# Shaping a nanobody against an archaeal Trm112p-like protein

The target is a Trm112p-like protein from Archaea, and the sequence used here may be just one domain of it. Its binding site spans helices and loops, combining hydrophobic side chains with exposed backbone and a few charges.

Target sequence: MNKKMMNILACPIDKHFPLEIFESKMKDDVVVEGALYCTDCSRFYPIIEEIPIMLPDELRDKKQDIDFLNNNQEKLPEKIIKQASPWHL

Starting nanobody (VHH): QVQLVESGGGSVQAGGSLRLSCAASGYTSGVLLYGWFRQAPGKEREGVAALDVYGDTTYYADSVKGRFTVSLDNAKNTVYLQMNSLKPEDTALYYCAAATWALVNELLPEGYLYWGQGTQVTVSA

Predicted structure:
Amino acid sequence: MNKKMMNILACPIDKHFPLEIFESKMKDDVVVEGALYCTDCSRFYPIIEEIPIMLPDELRDKKQDIDFLNNNQEKLPEKIIKQASPWHL
Amino acid sequence: QVQLVESGGGSVQAGGSLRLSCAASGYTSGVLLYGWFRQAPGKEREGVAALDVYGDTTYYADSVKGRFTVSLDNAKNTVYLQMNSLKPEDTALYYCAAATWALVNELLPEGYLYWGQGTQVTVSA
Repeated sequence: MNKKMMNILACPIDKHFPLEIFESKMKDDVVVEGALYCTDCSRFYPIIEEIPIMLPDELRDKKQDIDFLNNNQEKLPEKIIKQASPWHL
Repeated sequence: QVQLVESGGGSVQAGGSLRLSCAASGYTSGVLLYGWFRQAPGKEREGVAALDVYGDTTYYADSVKGRFTVSLDNAKNTVYLQMNSLKPEDTALYYCAAATWALVNELLPEGYLYWGQGTQVTVSA
């Protein structure tokens, strides 16, 4: 994900802007893996393979999201890993 | 991947109506926004109408409010643009677009990931 996208992305649930971004893996100035976070609803949105996955709760894959959190728990903040919606560790 | 194919363009006299269709296929369940855009010769591509798939919210440019209506038939994965009271200034190439994320401004082409090839609308005086 190019960080310039932070200027145009909004929370899909409540349209909150701006979102916060947290990087786990970078390639040059591109976020390869990380998370977006909505400070209004406390939801996180994984960035996987440079793509933000910004789905409403009913379309999210819980197993994929839990696997993501496990793989990133040492690089992402506690508010995402331990406390975020729709689920956390 | 999302594929978009527009149809329904043509020529019409001012005051007339046209309905554009956009058939979507592929990963359509991940689409959060459909948008209609247009580009007249020598002008920038501009947003016309947009639809938030899961919120059922619609957005319109001021120049088309009250004349154009965007809608979605989920069963057919088809987005429509009903254009009424057409004016010569509505003459343009019309594009369907889709995004798999939510946007701050649904009428800006920035952030739309998938695009159709366009369908021509010509409105004569």

Numbering runs sequentially along each chain and follows no antibody scheme. All structures and outcomes here are computed predictions, not measurements.

In the starting design, the binder's CDR3 loop lies along target Ile8 to Pro12 and also reaches target Met5, Lys15, Phe17, Pro52 and Met54. CDR2 meets target Pro56 and Leu59. Each candidate is made from the best design so far, called the working design, and compared with it.

## The edges of the interface

Thr100Arg, in CDR3, is computed to be favorable and enters the working design. Threonine only grazes target Met54, while arginine brushes both Met54 and Ile51. Its longer reach may help, though such light contacts explain little.

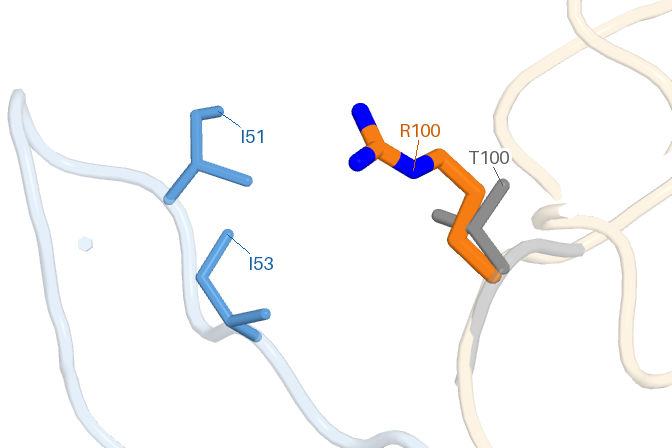
Thr100Arg near target Ile51 and Ile53, with the old side chain in gray, the new one in orange and target residues in blue. Each close-up shows one of several predicted models, with close polar atoms joined by dashes; the text goes by what most predictions agree on, which may be fewer bonds.

Arg100Tyr gives a poorer predicted binder, so arginine stays. Tyrosine keeps a faint contact with target Met54 but, like threonine, misses Ile51. Bulk alone apparently cannot replace arginine's reach or charge.

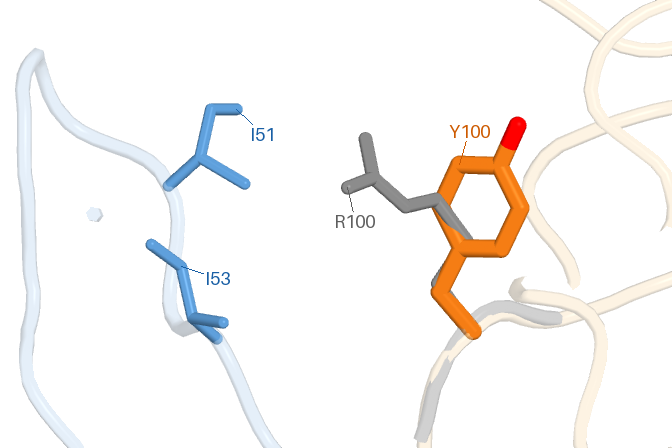
Arg100Tyr near target Ile51 and Ile53.

Thr57Ser, in CDR2, leaves predicted affinity essentially unchanged and is not carried forward. Neither side chain has a lasting contact with the target, so the lost methyl group probably matters little.

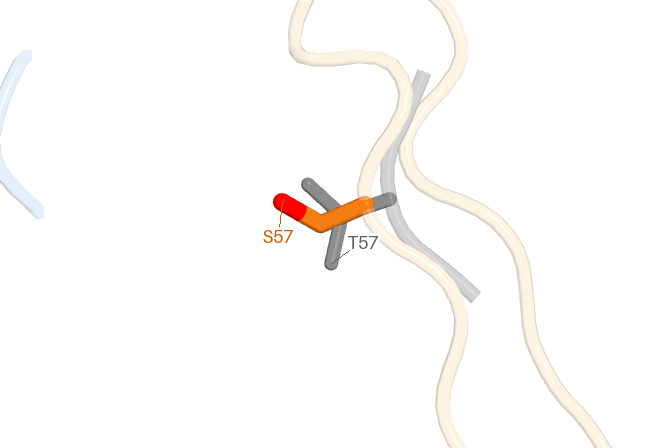
Thr57Ser, with no target residue close enough to be drawn.

## CDR3 opposite target Lys15 and Ile8

Glu106Lys is predicted to destabilize the complex greatly. Glutamate forms a salt bridge with target Lys15, whereas lysine brings a like charge and finds no steady partner. Binder Asp52 pairs with Lys15 instead, evidently without making up the loss.

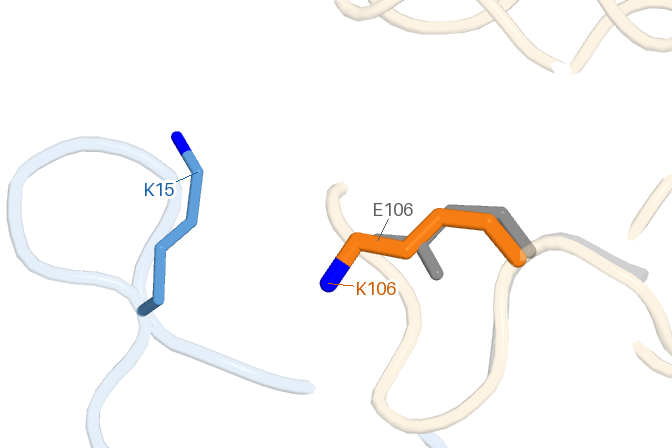
Glu106Lys beside target Lys15.

With Glu110Gln, predicted affinity is lower. Both side chains rest against target Ile8, so the contacts do not explain the difference. Glutamine has much the same shape but is neutral, which suggests that the negative charge is useful.

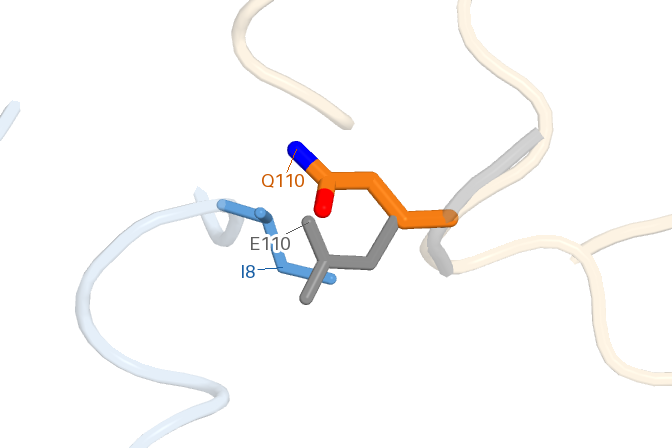
Glu110Gln beside target Ile8.

## The middle of CDR3 and the rim of CDR1

Ser29Gly + Ala102Pro makes a far poorer predicted binder. In CDR1, glycine gives up serine's faint contact with target Leu59. Proline keeps alanine's backbone hydrogen bond to target Ala10 and its packing against Pro12, and adds target Met54, but binder Leu103 loses its hold on target Ile8. A rigid proline may distort CDR3, although the two substitutions cannot be judged separately.

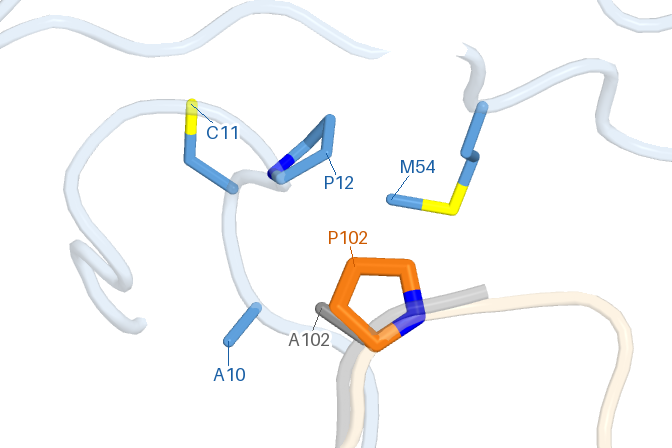
Ala102Pro among target Ala10, Cys11, Pro12 and Met54.

With Gly30Phe + Ala102Val, the modelled interface improves, and both substitutions join Arg100 in the working design. Phenylalanine lays its ring against target Leu55, which glycine hardly reaches. Valine retains the backbone bond to target Ala10 and the contact with Pro12, and extends to Lys15. Both plausibly bury more nonpolar surface, but neither can be credited alone.

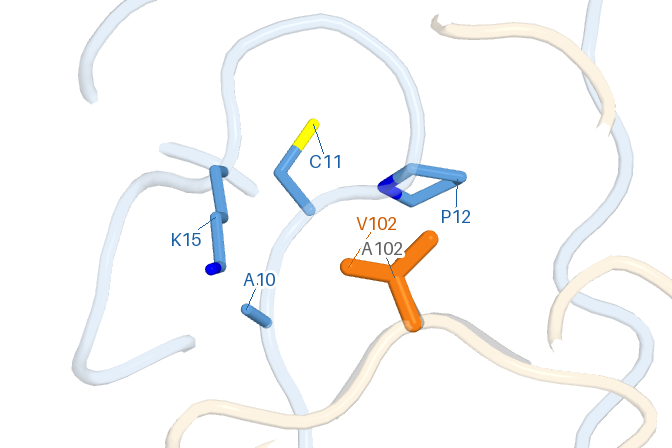
Ala102Val among target Ala10, Cys11, Pro12 and Lys15.

Leu103Phe is computed to be strongly unfavorable. Leucine sits against target Ile8, and phenylalanine touches Leu9 as well, so lost contact is not the explanation. The broad, flat ring may fit poorly in a space suited to a branched side chain.

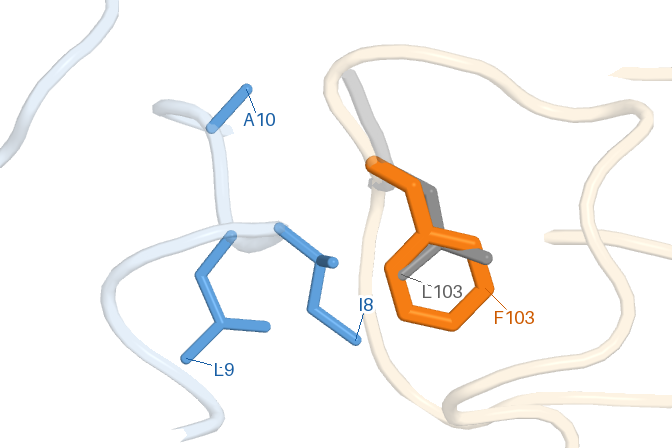
Leu103Phe beside target Ile8, Leu9 and Ala10.

For Ser29Val + Glu106Ile, predicted affinity is lower. Valine skims target Leu59 much as serine does, while isoleucine forfeits the salt bridge to target Lys15. Binder Asp52 again takes up that lysine, and binder Trp101 gains a hydrogen bond to the backbone of target Pro52, but binder Leu103 comes away from target Ile8. The missing glutamate is a likely contributor, given Glu106Lys, though it is not isolated here.

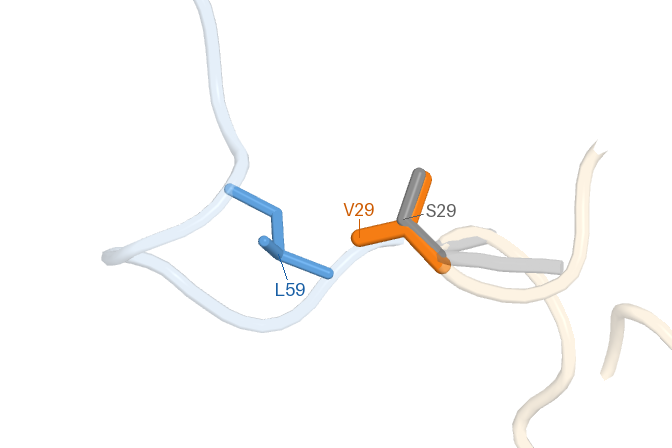
Ser29Val near target Leu59.

Val102Ala + Asn105Asp is predicted to destabilize the complex. Alanine preserves the contacts with target Ala10 and Pro12 but no longer reaches Lys15. Position 105 has no persistent target contact in either form. The cost could come from the reduced packing, the added charge or both.

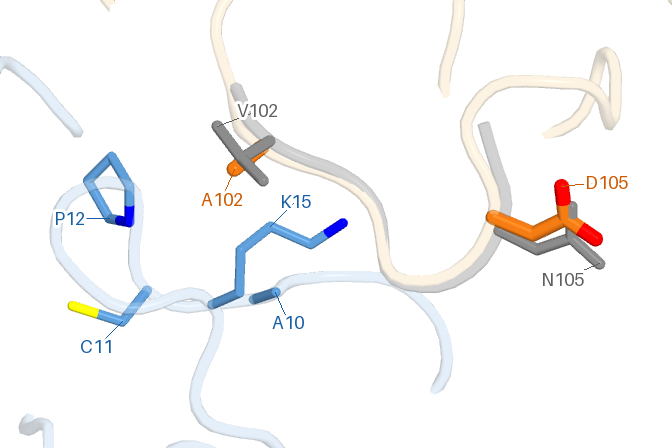
Val102Ala + Asn105Asp, with target Ala10, Cys11, Pro12 and Lys15.

## The return of CDR3 toward the framework

With Gly111Val, the modelled interface deteriorates sharply. Glycine lies just within reach of target Ile8, and with valine the binder can no longer be placed reliably on the target. Glycine fits tight spaces and allows backbone angles that valine resists, so it may be preserving the loop's shape.

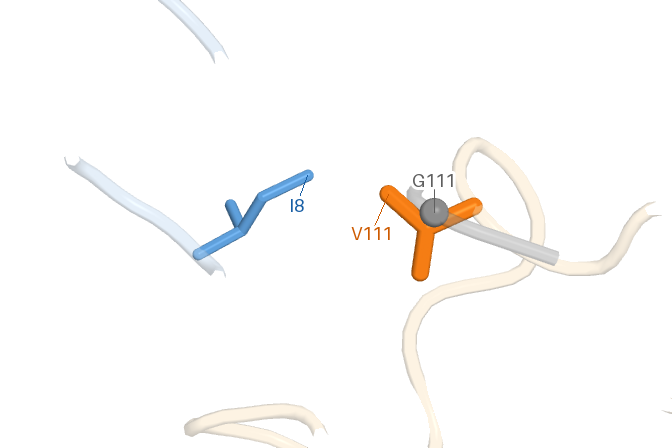
Gly111Val near target Ile8.

## CDR1 opposite target Pro56

Leu32Tyr yields a much poorer predicted binder. Leucine rests on target Pro56. Tyrosine keeps that contact, spreads onto target Pro12, Met54 and Leu55, and hydrogen bonds to the Met54 backbone. Meanwhile, binder Leu103 loses its packing against target Ile8, so the larger residue may gain its contacts by unseating CDR3.

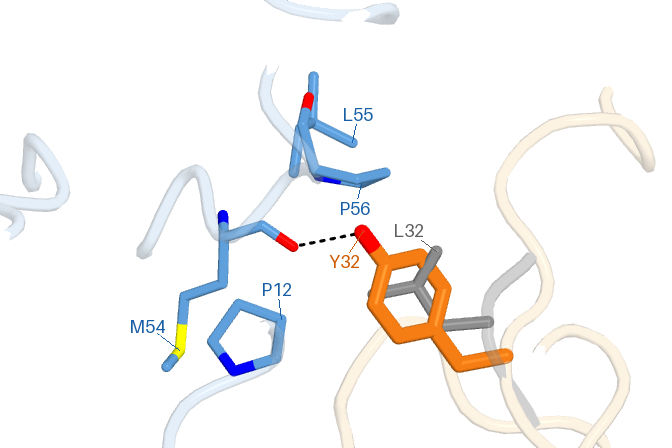
Leu32Tyr among target Pro12, Met54, Leu55 and Pro56.

Leu32Ile is computed to be highly unfavorable. Leucine's firm contact with target Pro56 gives way to glancing ones with Met54 and Pro56. Isoleucine is the same size but branches closer to the backbone, so this position appears to select for shape as well as hydrophobicity.

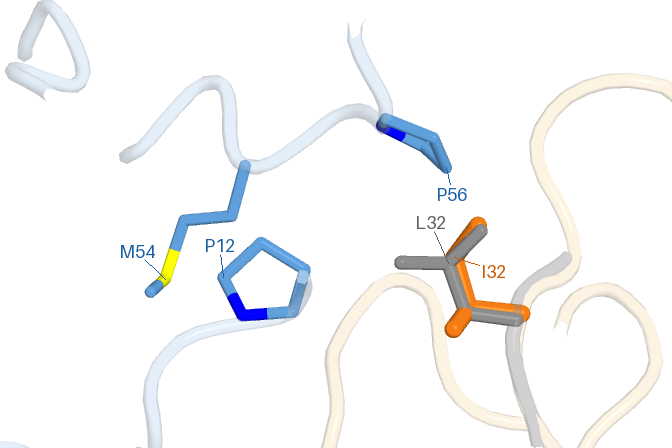
Leu32Ile near target Pro12, Met54 and Pro56.

## Around target Ile8 and Leu59

Leu103Pro + Val104Leu is predicted to destabilize the complex severely. In the working design, both residues press against target Ile8, and Val104 also hydrogen bonds to its backbone and touches target Phe17. The candidate has no trustworthy bound arrangement from which to read new contacts. Proline may bend the backbone out of register, or the larger leucine may crowd the site.

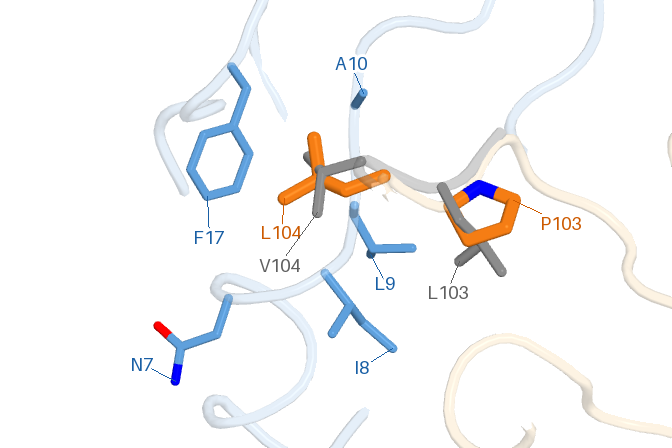
Leu103Pro + Val104Leu beside target Asn7, Ile8, Leu9, Ala10 and Phe17.

For Tyr54Phe + Glu110Pro, predicted affinity is far lower. Phenylalanine covers target Pro56 and Leu59 as tyrosine does, and proline still meets target Ile8, but binder Leu103 slips off that residue. Proline removes a charge and constrains CDR3, either of which could matter, and a cost from losing the tyrosine hydroxyl cannot be excluded.

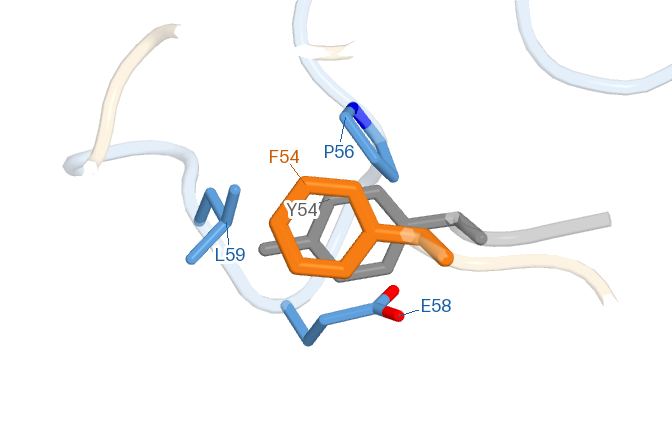
Tyr54Phe beside target Pro56, Glu58 and Leu59.

With Leu103Ala, the modelled interface deteriorates markedly. Alanine merely brushes target Ile8 and Ala10, probably because it is too short to reproduce leucine's packing against Ile8. Together with Leu103Phe, this points to a narrow preference for size and shape.

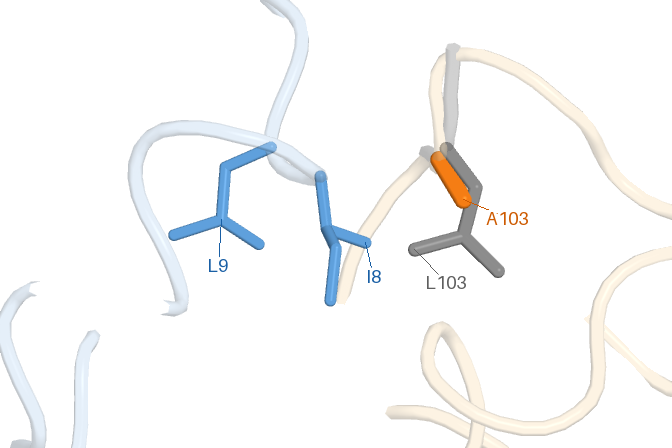
Leu103Ala beside target Ile8 and Leu9.

## The patch between target Met5 and Met54

Trp101Tyr + Val102Gly is a poorer predicted binder. Tyrosine contacts the same target residues as tryptophan: Met5, Leu9, Pro52 and Met54. Glycine keeps the backbone bond to target Ala10 but has no side chain to offer Pro12 or Lys15. Binder Leu103 also disengages from target Ile8, leaving several possible causes.

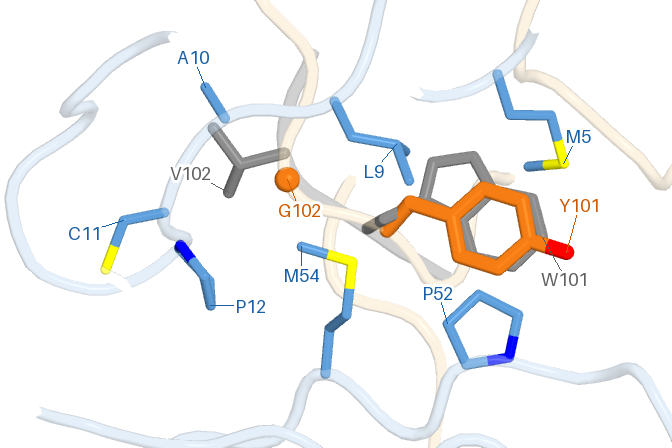
Trp101Tyr + Val102Gly among target Met5, Leu9, Ala10, Pro12, Pro52 and Met54.

Trp101Tyr alone is computed to be unfavorable. Tyrosine again meets the same patch, and binder Leu103 again loses target Ile8, so that loss does not require glycine at 102. Tryptophan's larger ring system may fill the patch better and help hold the neighboring loop in place.

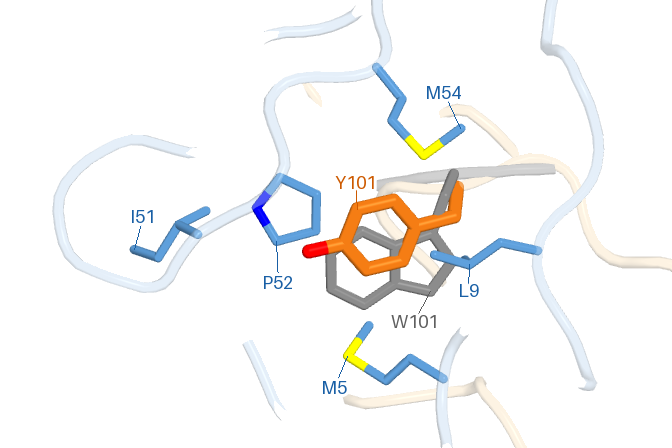
Trp101Tyr among target Met5, Leu9, Ile51, Pro52 and Met54.

## CDR2 and the target's Pro12 loop

Gly55Arg is predicted to stabilize the complex and joins the working design. Glycine makes no sustained target contact, whereas arginine lies against target Pro12 and Lys15. Target Asp14 is nearby, but no salt bridge appears, so the gain more plausibly comes from packing along arginine's long side chain.

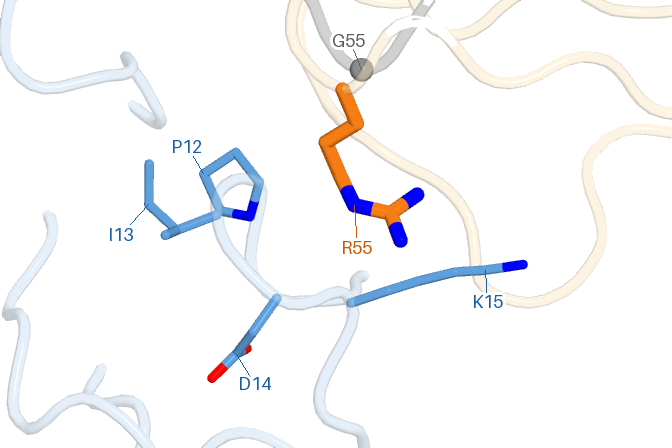
Gly55Arg beside target Pro12, Ile13, Asp14 and Lys15.

## The interface as a whole

The best design carries Gly30Phe + Gly55Arg + Thr100Arg + Ala102Val. It is a far better predicted binder than the starting nanobody, and its interface is modelled with confidence.

Final sequence: QVQLVESGGGSVQAGGSLRLSCAASGYTSFVLLYGWFRQAPGKEREGVAALDVYRDTTYYADSVKGRFTVSLDNAKNTVYLQMNSLKPEDTALYYCAAARWVLVNELLPEGYLYWGQGTQVTVSA

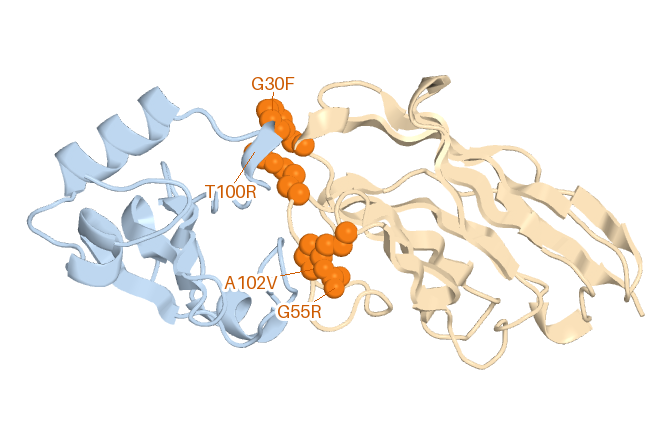
The final complex, with the target in pale blue, the binder in pale orange and side chains that differ from the start as orange spheres.

The predictions favor a CDR3 that pairs its backbone with the target's, through hydrogen bonds from binder positions 102 and 104 to target Ala10 and Ile8. Around these bonds they favor tryptophan at 101 for the patch of target Met5, Leu9, Pro52 and Met54, and leucine at 103 against target Ile8. Valines at 102 and 104 cover target Pro12 and Phe17, respectively. Glutamate is preferred at 106, opposite target Lys15, and at 110, for less obvious reasons.

On the flank, binder Leu32 and Tyr54 cover target Pro56. The predicted gains come largely from longer side chains where contact starts out faint or absent: arginine at 55 and 100, and phenylalanine at 30 in combination with Val102.

The predictions argue against reshaping binder Leu32 or Leu103, shrinking Trp101, removing either negative charge, or putting a branched residue at Gly111. They also discourage proline in CDR3, although it is tested only alongside other substitutions. Every candidate that pulls binder Leu103 off target Ile8 is a poorer predicted binder, even when it gains contacts elsewhere.